The starting design is an antibody Fv set against a largely helical face of 2,4-dihydroxyhept-2-ene-1,7-dioic acid aldolase from Rhodobacterales. All structures and effects on binding here are computed, presumably sensible estimates rather than measurements. Numbering is sequential along each chain.

Target: MTMTQTGTFRTPNASRYLQQLCKHFEHKIAVDYDDRKGKAALPSGEATLAASDEALTVTVSAEDDPGLERARFIVDDHLKRFAFREDCQGMDWRAD

Starting design: VH: QVQLQESGPGLVKPSETLSLTCTVSGGSISDYSWSWIRQPPGKGLEWIGYIYSNGYTNYNPSLKSRVTISVDTSKKQFSLKLSSVTAADTAVYYCARGEDLFDYPGFDIWGQGTMVTVSS VL: QSALTQPASVSGSPGQSITISCTGTSSDGVSLNLVSWYQQHPGKAPKFMIYDVSKRPSGVSNRFSGSKSGNTASLTISGLQAEDEADYYCSSITSNGQYAFGGGTKLTVL

Modelled complex:
């Protein structure tokens, strides 16, 4: 049973971070992306990324709660590193 | 082949600052975390903190107020400063490479360790 | 006190299998889905033995295996040998990206 969860990080640099995340992931897993949209085959399941002029949105998927936790951790950890100059503390994950 | 080497004074006086450097030879300094980990004599391992080559740090909350980790990418070195030391800070200090957390959390390469004694 | 609890010591005879436990404690947020294990002989740096709960780095004997059940991760050493006598540490990471080590377990081979 596939579960999903969506996170948001408000930033004028969403496209830059989308591309940094996807470029970092693509030498590890299957990734397809451009400057506005992305898909990444995370270990837990497919993640989708979208960049607007105001926010980065990521939807992760998994078959169970531990898988969702791992997916959120991967996204948050990398985003905090790439966006640390904006003092990013991870995404604002919405309960689904 | 990647190797890590700790260097610095082996003796530090109480209330002073402990300062160590880890030199990375071989391999890339990018895309890995670079940690300091310590072990008091006869006791267990304690993670101090890490740094990435872009300057992002994370610290053990119990030590955060006294710890600064920095990196010099041109020299492939990262350093530890631990302020206001006491005898409780006497330990073997290791530097270690951590894999990207996408792959797996863990410290796959360690330095030999260096003993630092805090003595009045 | 450590966020990961290990027994202080375990013992076994050559040829036996032994298991070392690592239990997450309280509200420290340590994830047992991301456990790694280290072997440390006296005077030496720790050696990376198990990662991601159950995976072995290249060059580590298949006598070493890892598993997890509930809030407890386990390292199992089969076919115990004298050189397995060492200290063993588990480690994991919090949701904030901060590492923690268990208190360590001394394995004695009788």
């Amino acid at each position: 049973m596939t579960m999903t969860q969506t996170g948001t990080f408000r930033t004028p640099n969403a496209s830059r971070y989308l591309q940094q995340l996807c470029k970092h992931f693509e030498h590890k897993i299957a990734v397809d992306y451009d400057d506005r949209k992305g898909k990444a085959a995370l270990p837990s399941g497919e993640a989708t990324l979208a960049a607007s002029d105001e926010a980065l949105t990521v939807t992760v998927s998994a078959e169970d709660d531990p898988g969702l936790e791992r997916a959120r951790f991967i996204v948050d950890d990398h985003l905090k590193r790439f966006a640390f100059r904006e003092d990013c503390q991870g995404m604002d994950w919405r309960a689904d | 082949q990647v190797q890590l080497q700790e260097s610095g004074p082996g003796l530090v006086k109480p209330s002073e600052t402990l300062s160590l450097t880890c030199t990375v030879s071989g391999g890339s300094i990018s895309d890995y975390s670079w940690s300091w980990i310590r072990q008091p004599p006869g006791k267990g391992l304690e993670w101090i903190g890490y740094i990435y080559s872009n300057g992002y740090t994370n610290y053990n909350p119990s030590l955060k107020s006294r710890v600064t980790i920095s990196v010099d990418t041109s020299k492939k070195q990262f350093s530890l400063k631990l302020s206001s030391v006491t005898a409780a800070d006497t330990a073997v200090y290791y530097c270690a490479r951590g894999e990207d957390l996408f792959d797996y959390p863990g410290f796959d390469i360690w330095g030999q360790g260096t003993m630092v004694t805090v003595s009045s | 006190q450590s966020a990961l609890t290990q027994p202080a010591s375990v013992s076994g005879s050559p040829g036996q299998s032994i298991t070392i436990s690592c239990t997450g404690t309280s509200s420290d947020g340590v994830s047992l889905n991301l456990v790694s294990w280290y072997q440390q002989h006296p005077g030496k740096a720790p050696k990376f033995m198990i990662y991601d709960v159950s995976k072995r780095p290249s060059g580590v004997s298949n006598r070493f295996s890892g598993s997890k059940s509930g809030n407890t991760a386990s390292l199992t050493i089969s076919g115990l040998q004298a050189e397995d006598e060492a200290d063993y540490y588990c480690s994991s990471i919090t949701s904030n990206g901060q590492y923690a080590f268990g208190g360590g377990t001394k394995l004695t081979v009788l």

In heavy CDR-H3, Phe102 nestles among hydrophobic target side chains, Leu101 lies against target Phe73 and Asp77, and Asp100 and Asp103 pair with target Arg81 and Lys28. CDR-H2 covers target Lys80, Arg81 and Phe84, while light Leu34 and Ile93 meet target Phe73. Each candidate is made from, and compared with, the best design so far, called the template.

Bearing the heavy p.Tyr56Trp substitution, the binder is predicted to bind far less strongly. This CDR-H2 tyrosine rests on target Lys80, Arg81 and Phe84. Tryptophan yields no reliable pose, so crowding by its larger ring is only a guess.

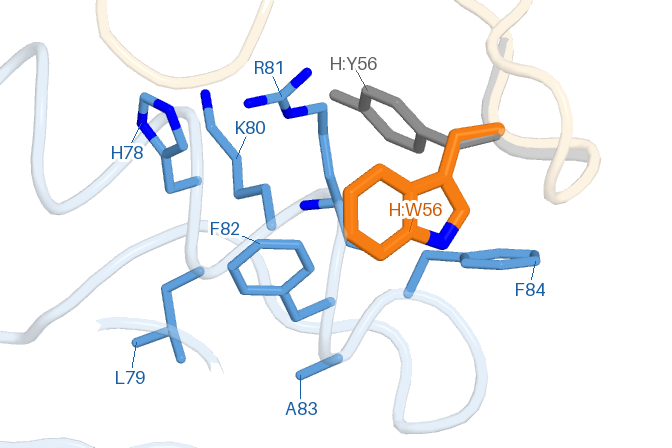
Heavy p.Tyr56Trp laid onto the template's pose near target Lys80, Arg81 and Phe84, with the old side chain gray, the new orange and the target blue. Dashes in these pictures mark polar contacts in a single prediction; the text follows the consensus of the predictions, so the two can differ.

In the modelled complex, the heavy p.Asp31Gly variant binds less favorably than the template. Both residues only graze target His24, so contacts do not explain the loss. Glycine may loosen CDR-H1.

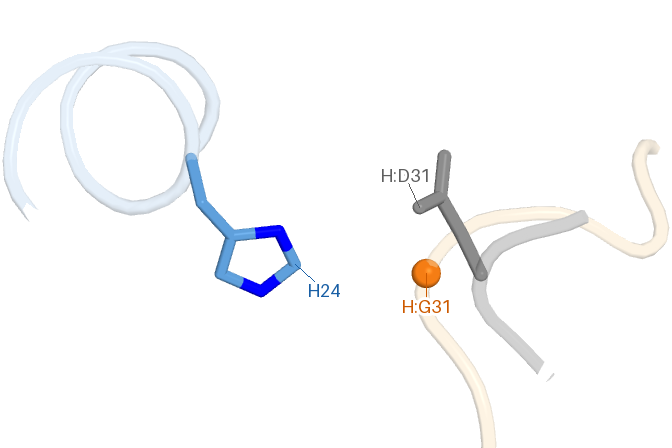
Heavy p.Asp31Gly beside target His24.

As a result of heavy p.Asp103Asn + light p.Leu34Met, predicted affinity roughly holds, and the template stays. Neutral Asn103 gives up the salt bridge to target Lys28 and gains a backbone hydrogen bond to Arg70. Heavy Asp100 takes over the lysine, perhaps compensating, but releases target His24. In CDR-L1, Met34 keeps target Phe73 and trades Arg70 for Glu69.

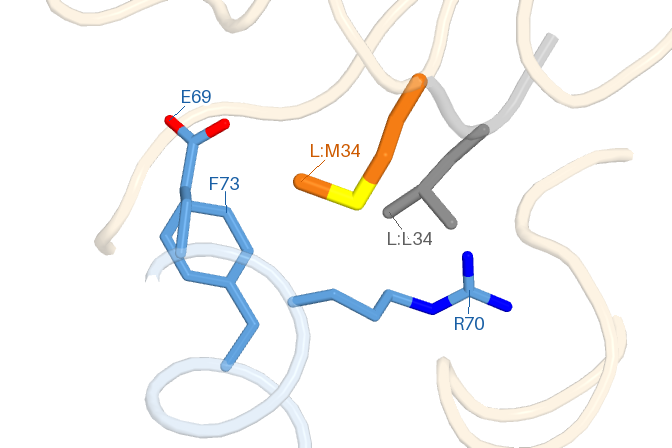
Light p.Leu34Met with target Glu69, Arg70 and Phe73.

For heavy p.Tyr50Asn + p.Tyr52Asp, the computed verdict is strongly unfavorable. Tyr50 merely brushes target Asp77, but Tyr52 lies against Arg81 and hydrogen-bonds to it. With both rings replaced by short polar groups, no dependable pose emerges, and neither substitution can be blamed alone.

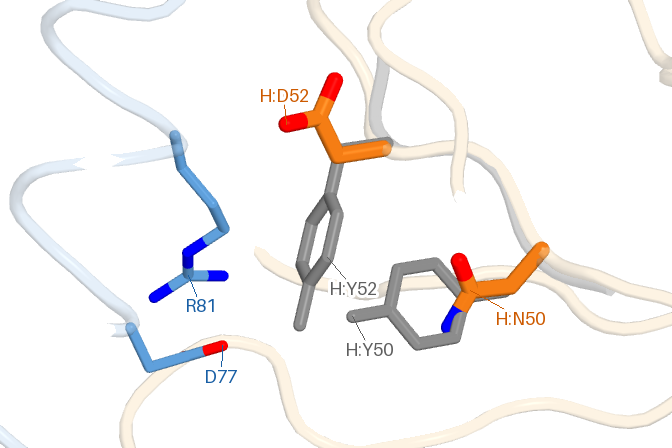
Heavy p.Tyr50Asn + p.Tyr52Asp laid onto the template's pose near target Asp77 and Arg81.

Bearing heavy p.Gly55Ile + light p.Ile93Tyr, the binder is expected to bind much more weakly. Ile55 loses glycine's faint touch on target Phe84, while Tyr93 keeps Phe73 and adds hydrogen bonds to Asp77 and Arg81. The pose shifts, however, pulling heavy Asn54, Tyr56 and Asp100 off target Arg81, Lys80 and His24, respectively. New hydrogen bonds apparently cannot repay that disruption.

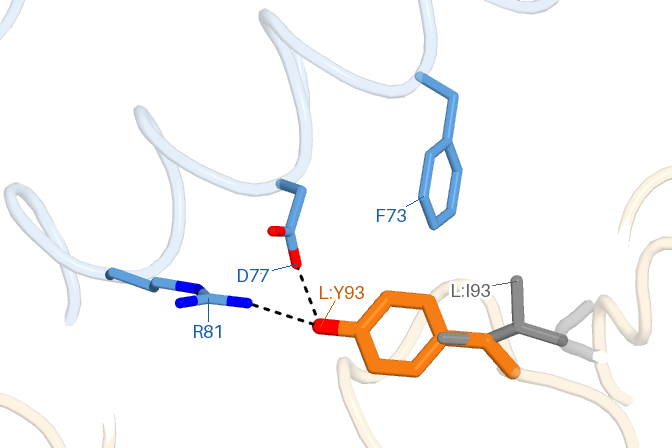
Light p.Ile93Tyr with target Phe73, Asp77 and Arg81.

In the modelled complex, heavy p.Phe102Ile + light p.Ser95Gly binds more favorably and becomes the template. Ile102 retains target Phe25, Lys28, Ile29 and Ile74, but gives up Leu42, Pro43 and a backbone hydrogen bond to Arg70. Position 95 stays marginal to target Phe73 and Lys80, and heavy Asp31 gains a hydrogen bond to His24. A compact side chain may suit the pocket, though this pair cannot assign credit.

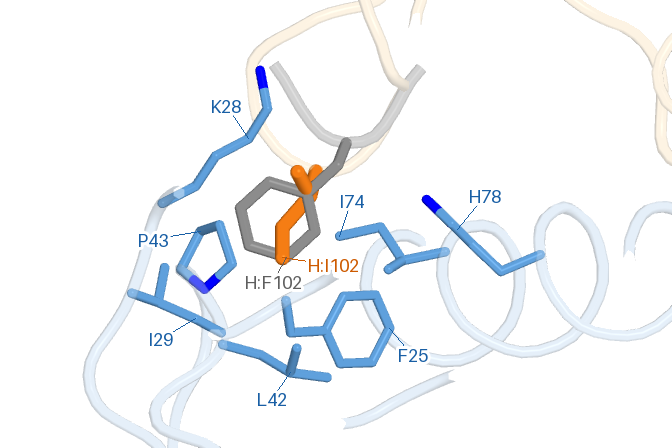
Heavy p.Phe102Ile among target Phe25, Lys28, Ile29 and Ile74.

With light p.Leu32Met, predicted affinity increases, and the substitution is carried forward. Neither residue at this CDR-L1 position steadily touches the target. Heavy Leu101 now packs against target Phe73 and Ile74, and Ile102 reaches Pro43, suggesting an indirect effect on how CDR-H3 settles.

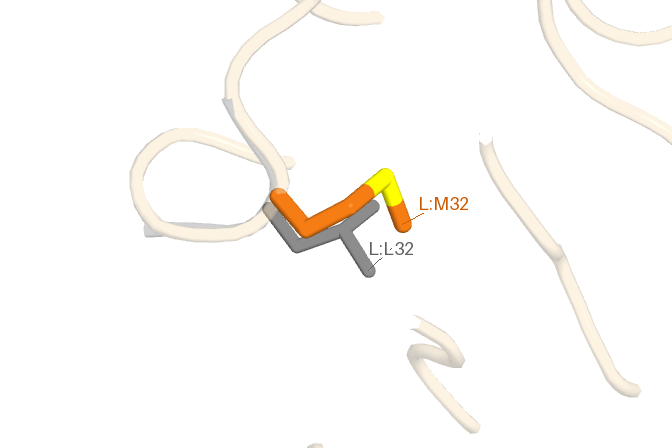
Light p.Leu32Met, with no target residue close enough to draw.

Looking at heavy p.Ile102Phe, the computed verdict is unfavorable. The restored ring regains target Leu42 and the backbone bond to Arg70, but heavy Asp31, Leu101 and Asp103 lose their packing on target His24, Ile74 and Lys28, respectively. This reversal isolates isoleucine's advantage, which probably lies in letting its neighbors fit.

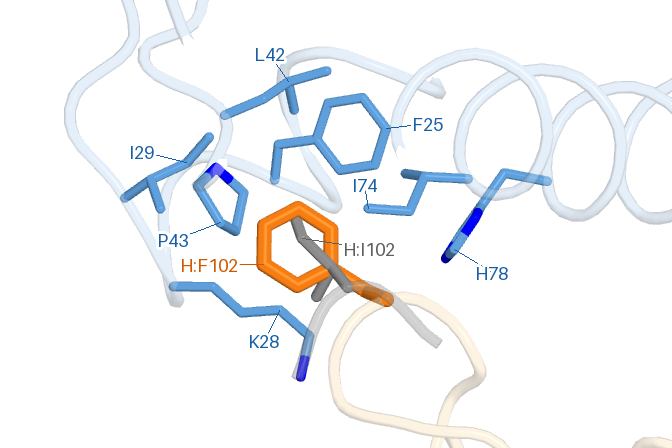
Heavy p.Ile102Phe among target Phe25, Ile29, Leu42 and Ile74.

Bearing heavy p.Asp100Thr, the binder is predicted to bind far less strongly. Aspartate hydrogen-bonds to target His24 and His78, leans on Lys28 and forms a salt bridge with Arg81. Uncharged threonine only skims Lys28, and heavy Tyr56, Ile102 and Asp103 lose packing too. The carboxylate appears to anchor the loop in this basic patch.

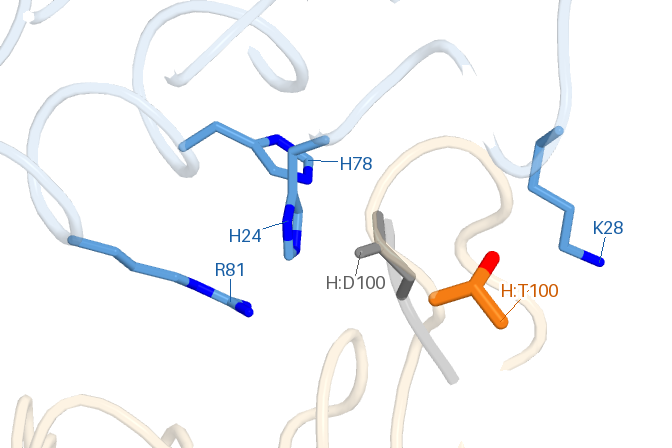
Heavy p.Asp100Thr with target His24, Lys28, His78 and Arg81.

In the modelled complex, light p.Thr94Phe binds about as favorably as the template and is not kept. Either side chain hardly reaches target Phe73 from CDR-L3, so the added ring seems to find little to grip.

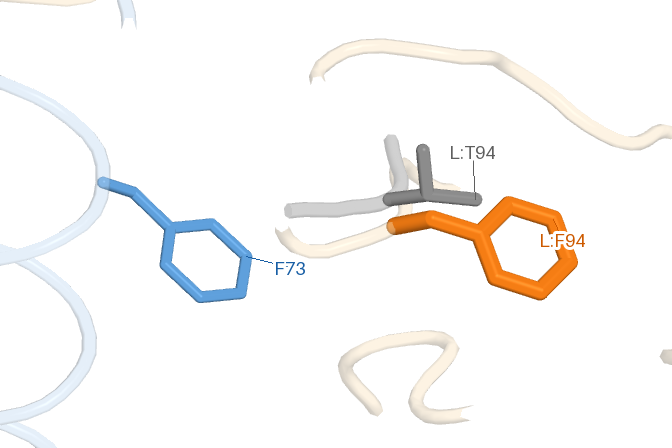
Light p.Thr94Phe near target Phe73.

Following heavy p.Tyr104Gln + light p.Asn96His, expected affinity is about unchanged, leaving the template in place. Gln104 loses tyrosine's slight contact with target Arg70, and heavy Asp103 loses a backbone hydrogen bond there. His96, where asparagine only grazed target Lys80, gains a backbone hydrogen bond to it. These peripheral changes may cancel.

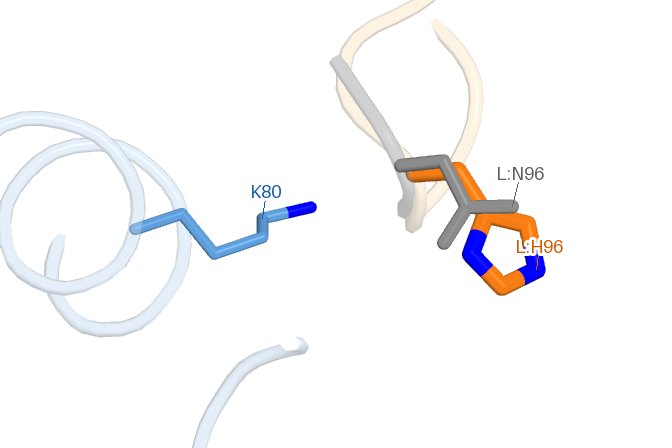
Light p.Asn96His beside target Lys80.

For heavy p.Tyr52Gln, the predicted verdict is strongly unfavorable. Glutamine still packs against target Arg81 and even forms a hydrogen bond that the current template lacks, so the contacts do not account for the drop. An aromatic face may support arginine's flat, charged group better than a flexible amide does.

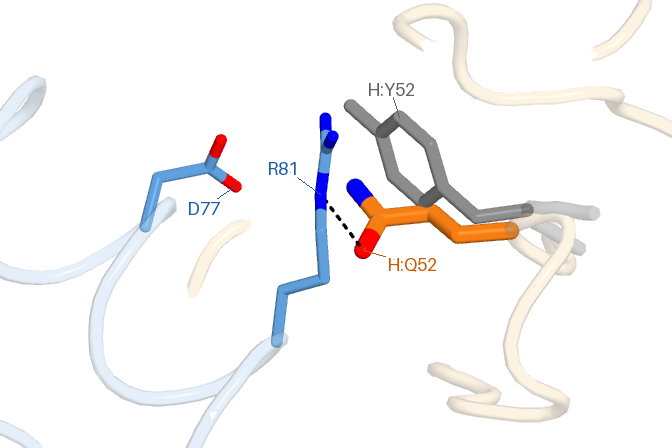
Heavy p.Tyr52Gln with target Asp77 and Arg81.

Bearing heavy p.Phe107Leu + light p.Gly97Phe, the binder is predicted to bind more strongly and becomes the template. Position 107 has no stable target contact either way. In CDR-L3, glycine scarcely met target Lys80, whereas Phe97 spreads across Phe73, Asp76, Asp77 and Lys80. A like-charge encounter between light Lys55 and target Arg70 also disappears. The new packing is a plausible cause, though neither substitution is tested alone.

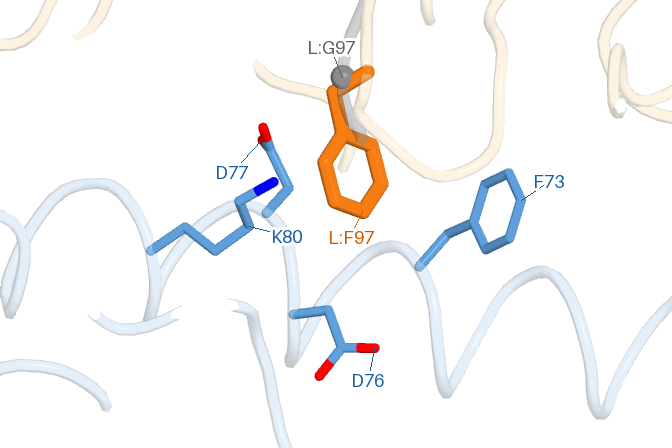
Light p.Gly97Phe with target Phe73, Asp76, Asp77 and Lys80.

In the modelled complex, heavy p.Tyr50Trp binds less favorably than the template. Where tyrosine brushed target Asp77, tryptophan presses on Arg81, which loses its hydrogen bond with heavy Tyr52 and its salt bridge with Asp100. That likely outweighs a hydrogen bond gained between heavy Asp31 and target His24.

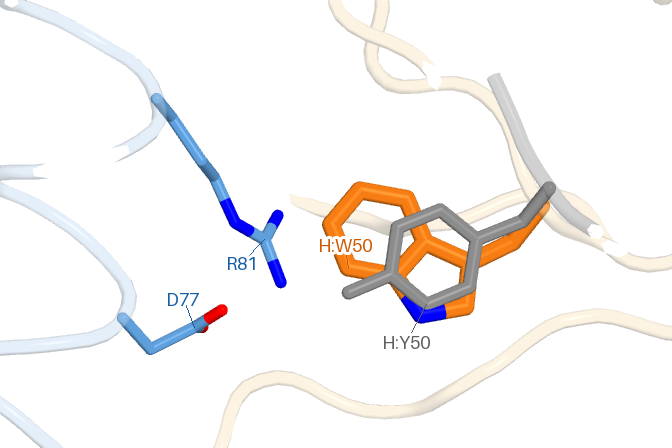
Heavy p.Tyr50Trp with target Asp77 and Arg81.

As a result of heavy p.Ile102Trp, computed affinity falls sharply. Like phenylalanine, tryptophan adds contacts, here with target Leu42, Pro43 and Arg70. But heavy Leu101 leaves target Ile74, Asp103 loses its salt bridge to Lys28, and Asp100 ends up near the like-charged target Asp77. Bulk again seems to displace the surrounding loop.

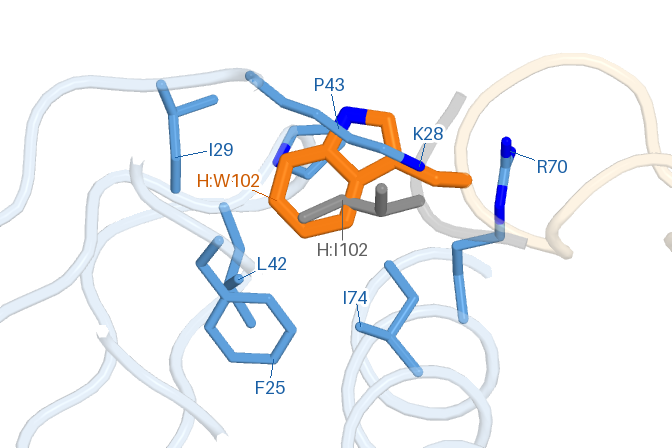
Heavy p.Ile102Trp among target Phe25, Lys28, Leu42, Pro43 and Arg70.

Looking at heavy p.Leu101Asp + p.Ile102Val, the predicted verdict is strongly unfavorable. Leucine packs against target Phe73, Ile74 and Asp77, with a backbone hydrogen bond to Arg70; aspartate abandons these for Lys28. Valine stays in the pocket, exchanging Lys28 for Pro43. A carboxylate probably suits leucine's hydrophobic and acidic surroundings poorly, but valine's share is unresolved.

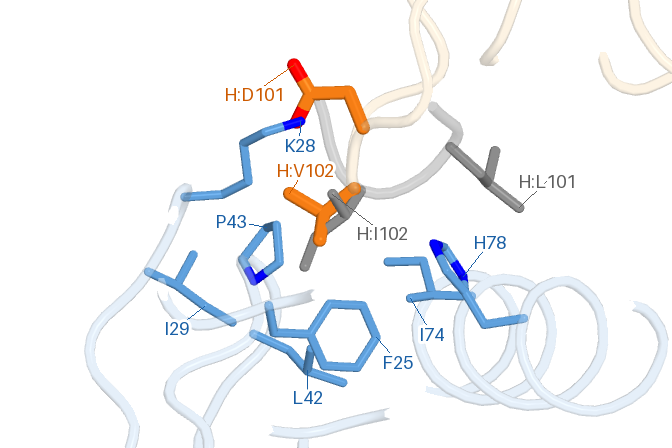
Heavy p.Leu101Asp + p.Ile102Val with target Phe25, Lys28, Ile29 and Ile74.

The best design overall carries heavy p.Phe102Ile + p.Phe107Leu and light p.Leu32Met + p.Ser95Gly + p.Gly97Phe. It is predicted to bind far better than the start, with a confidently modelled interface.

Final design: VH: QVQLQESGPGLVKPSETLSLTCTVSGGSISDYSWSWIRQPPGKGLEWIGYIYSNGYTNYNPSLKSRVTISVDTSKKQFSLKLSSVTAADTAVYYCARGEDLIDYPGLDIWGQGTMVTVSS VL: QSALTQPASVSGSPGQSITISCTGTSSDGVSMNLVSWYQQHPGKAPKFMIYDVSKRPSGVSNRFSGSKSGNTASLTISGLQAEDEADYYCSSITGNFQYAFGGGTKLTVL

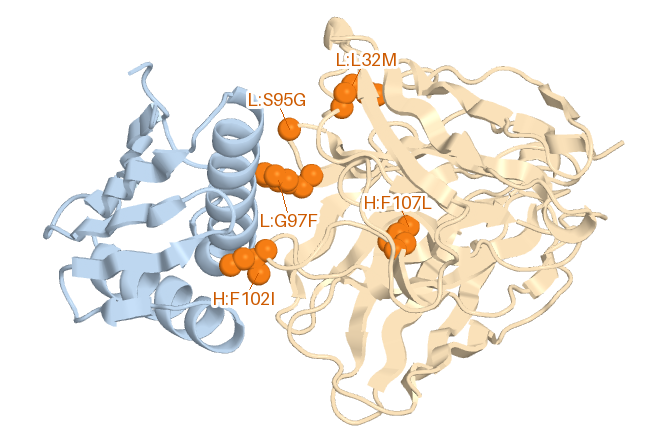
The whole final complex, target pale blue and binder pale orange, with side chains that differ from the start as orange spheres.

Against this target, the predictions favor a carboxylate at heavy 100 to engage target His24, His78 and Arg81, followed by leucine at 101 against Phe73 and Ile74, and compact isoleucine at 102 in the pocket of Phe25, Ile29 and Ile74. They favor keeping heavy Tyr52 and Tyr56 around target Arg81, and Asp31 beside His24. On the light chain, they support methionine at 32 and, with less certain credit, phenylalanine at 97 beside target Phe73. Light Ser31 and Asn33 hydrogen-bond to target Glu69 and light Asp52 pairs with Arg70, though these positions go untested.

The predictions argue against tryptophan at heavy 50, 56 or 102, removing the charge at heavy 100, and replacing the ring at heavy 52 with a small polar group. An extra contact seems worthwhile only when it leaves the neighboring interactions in place.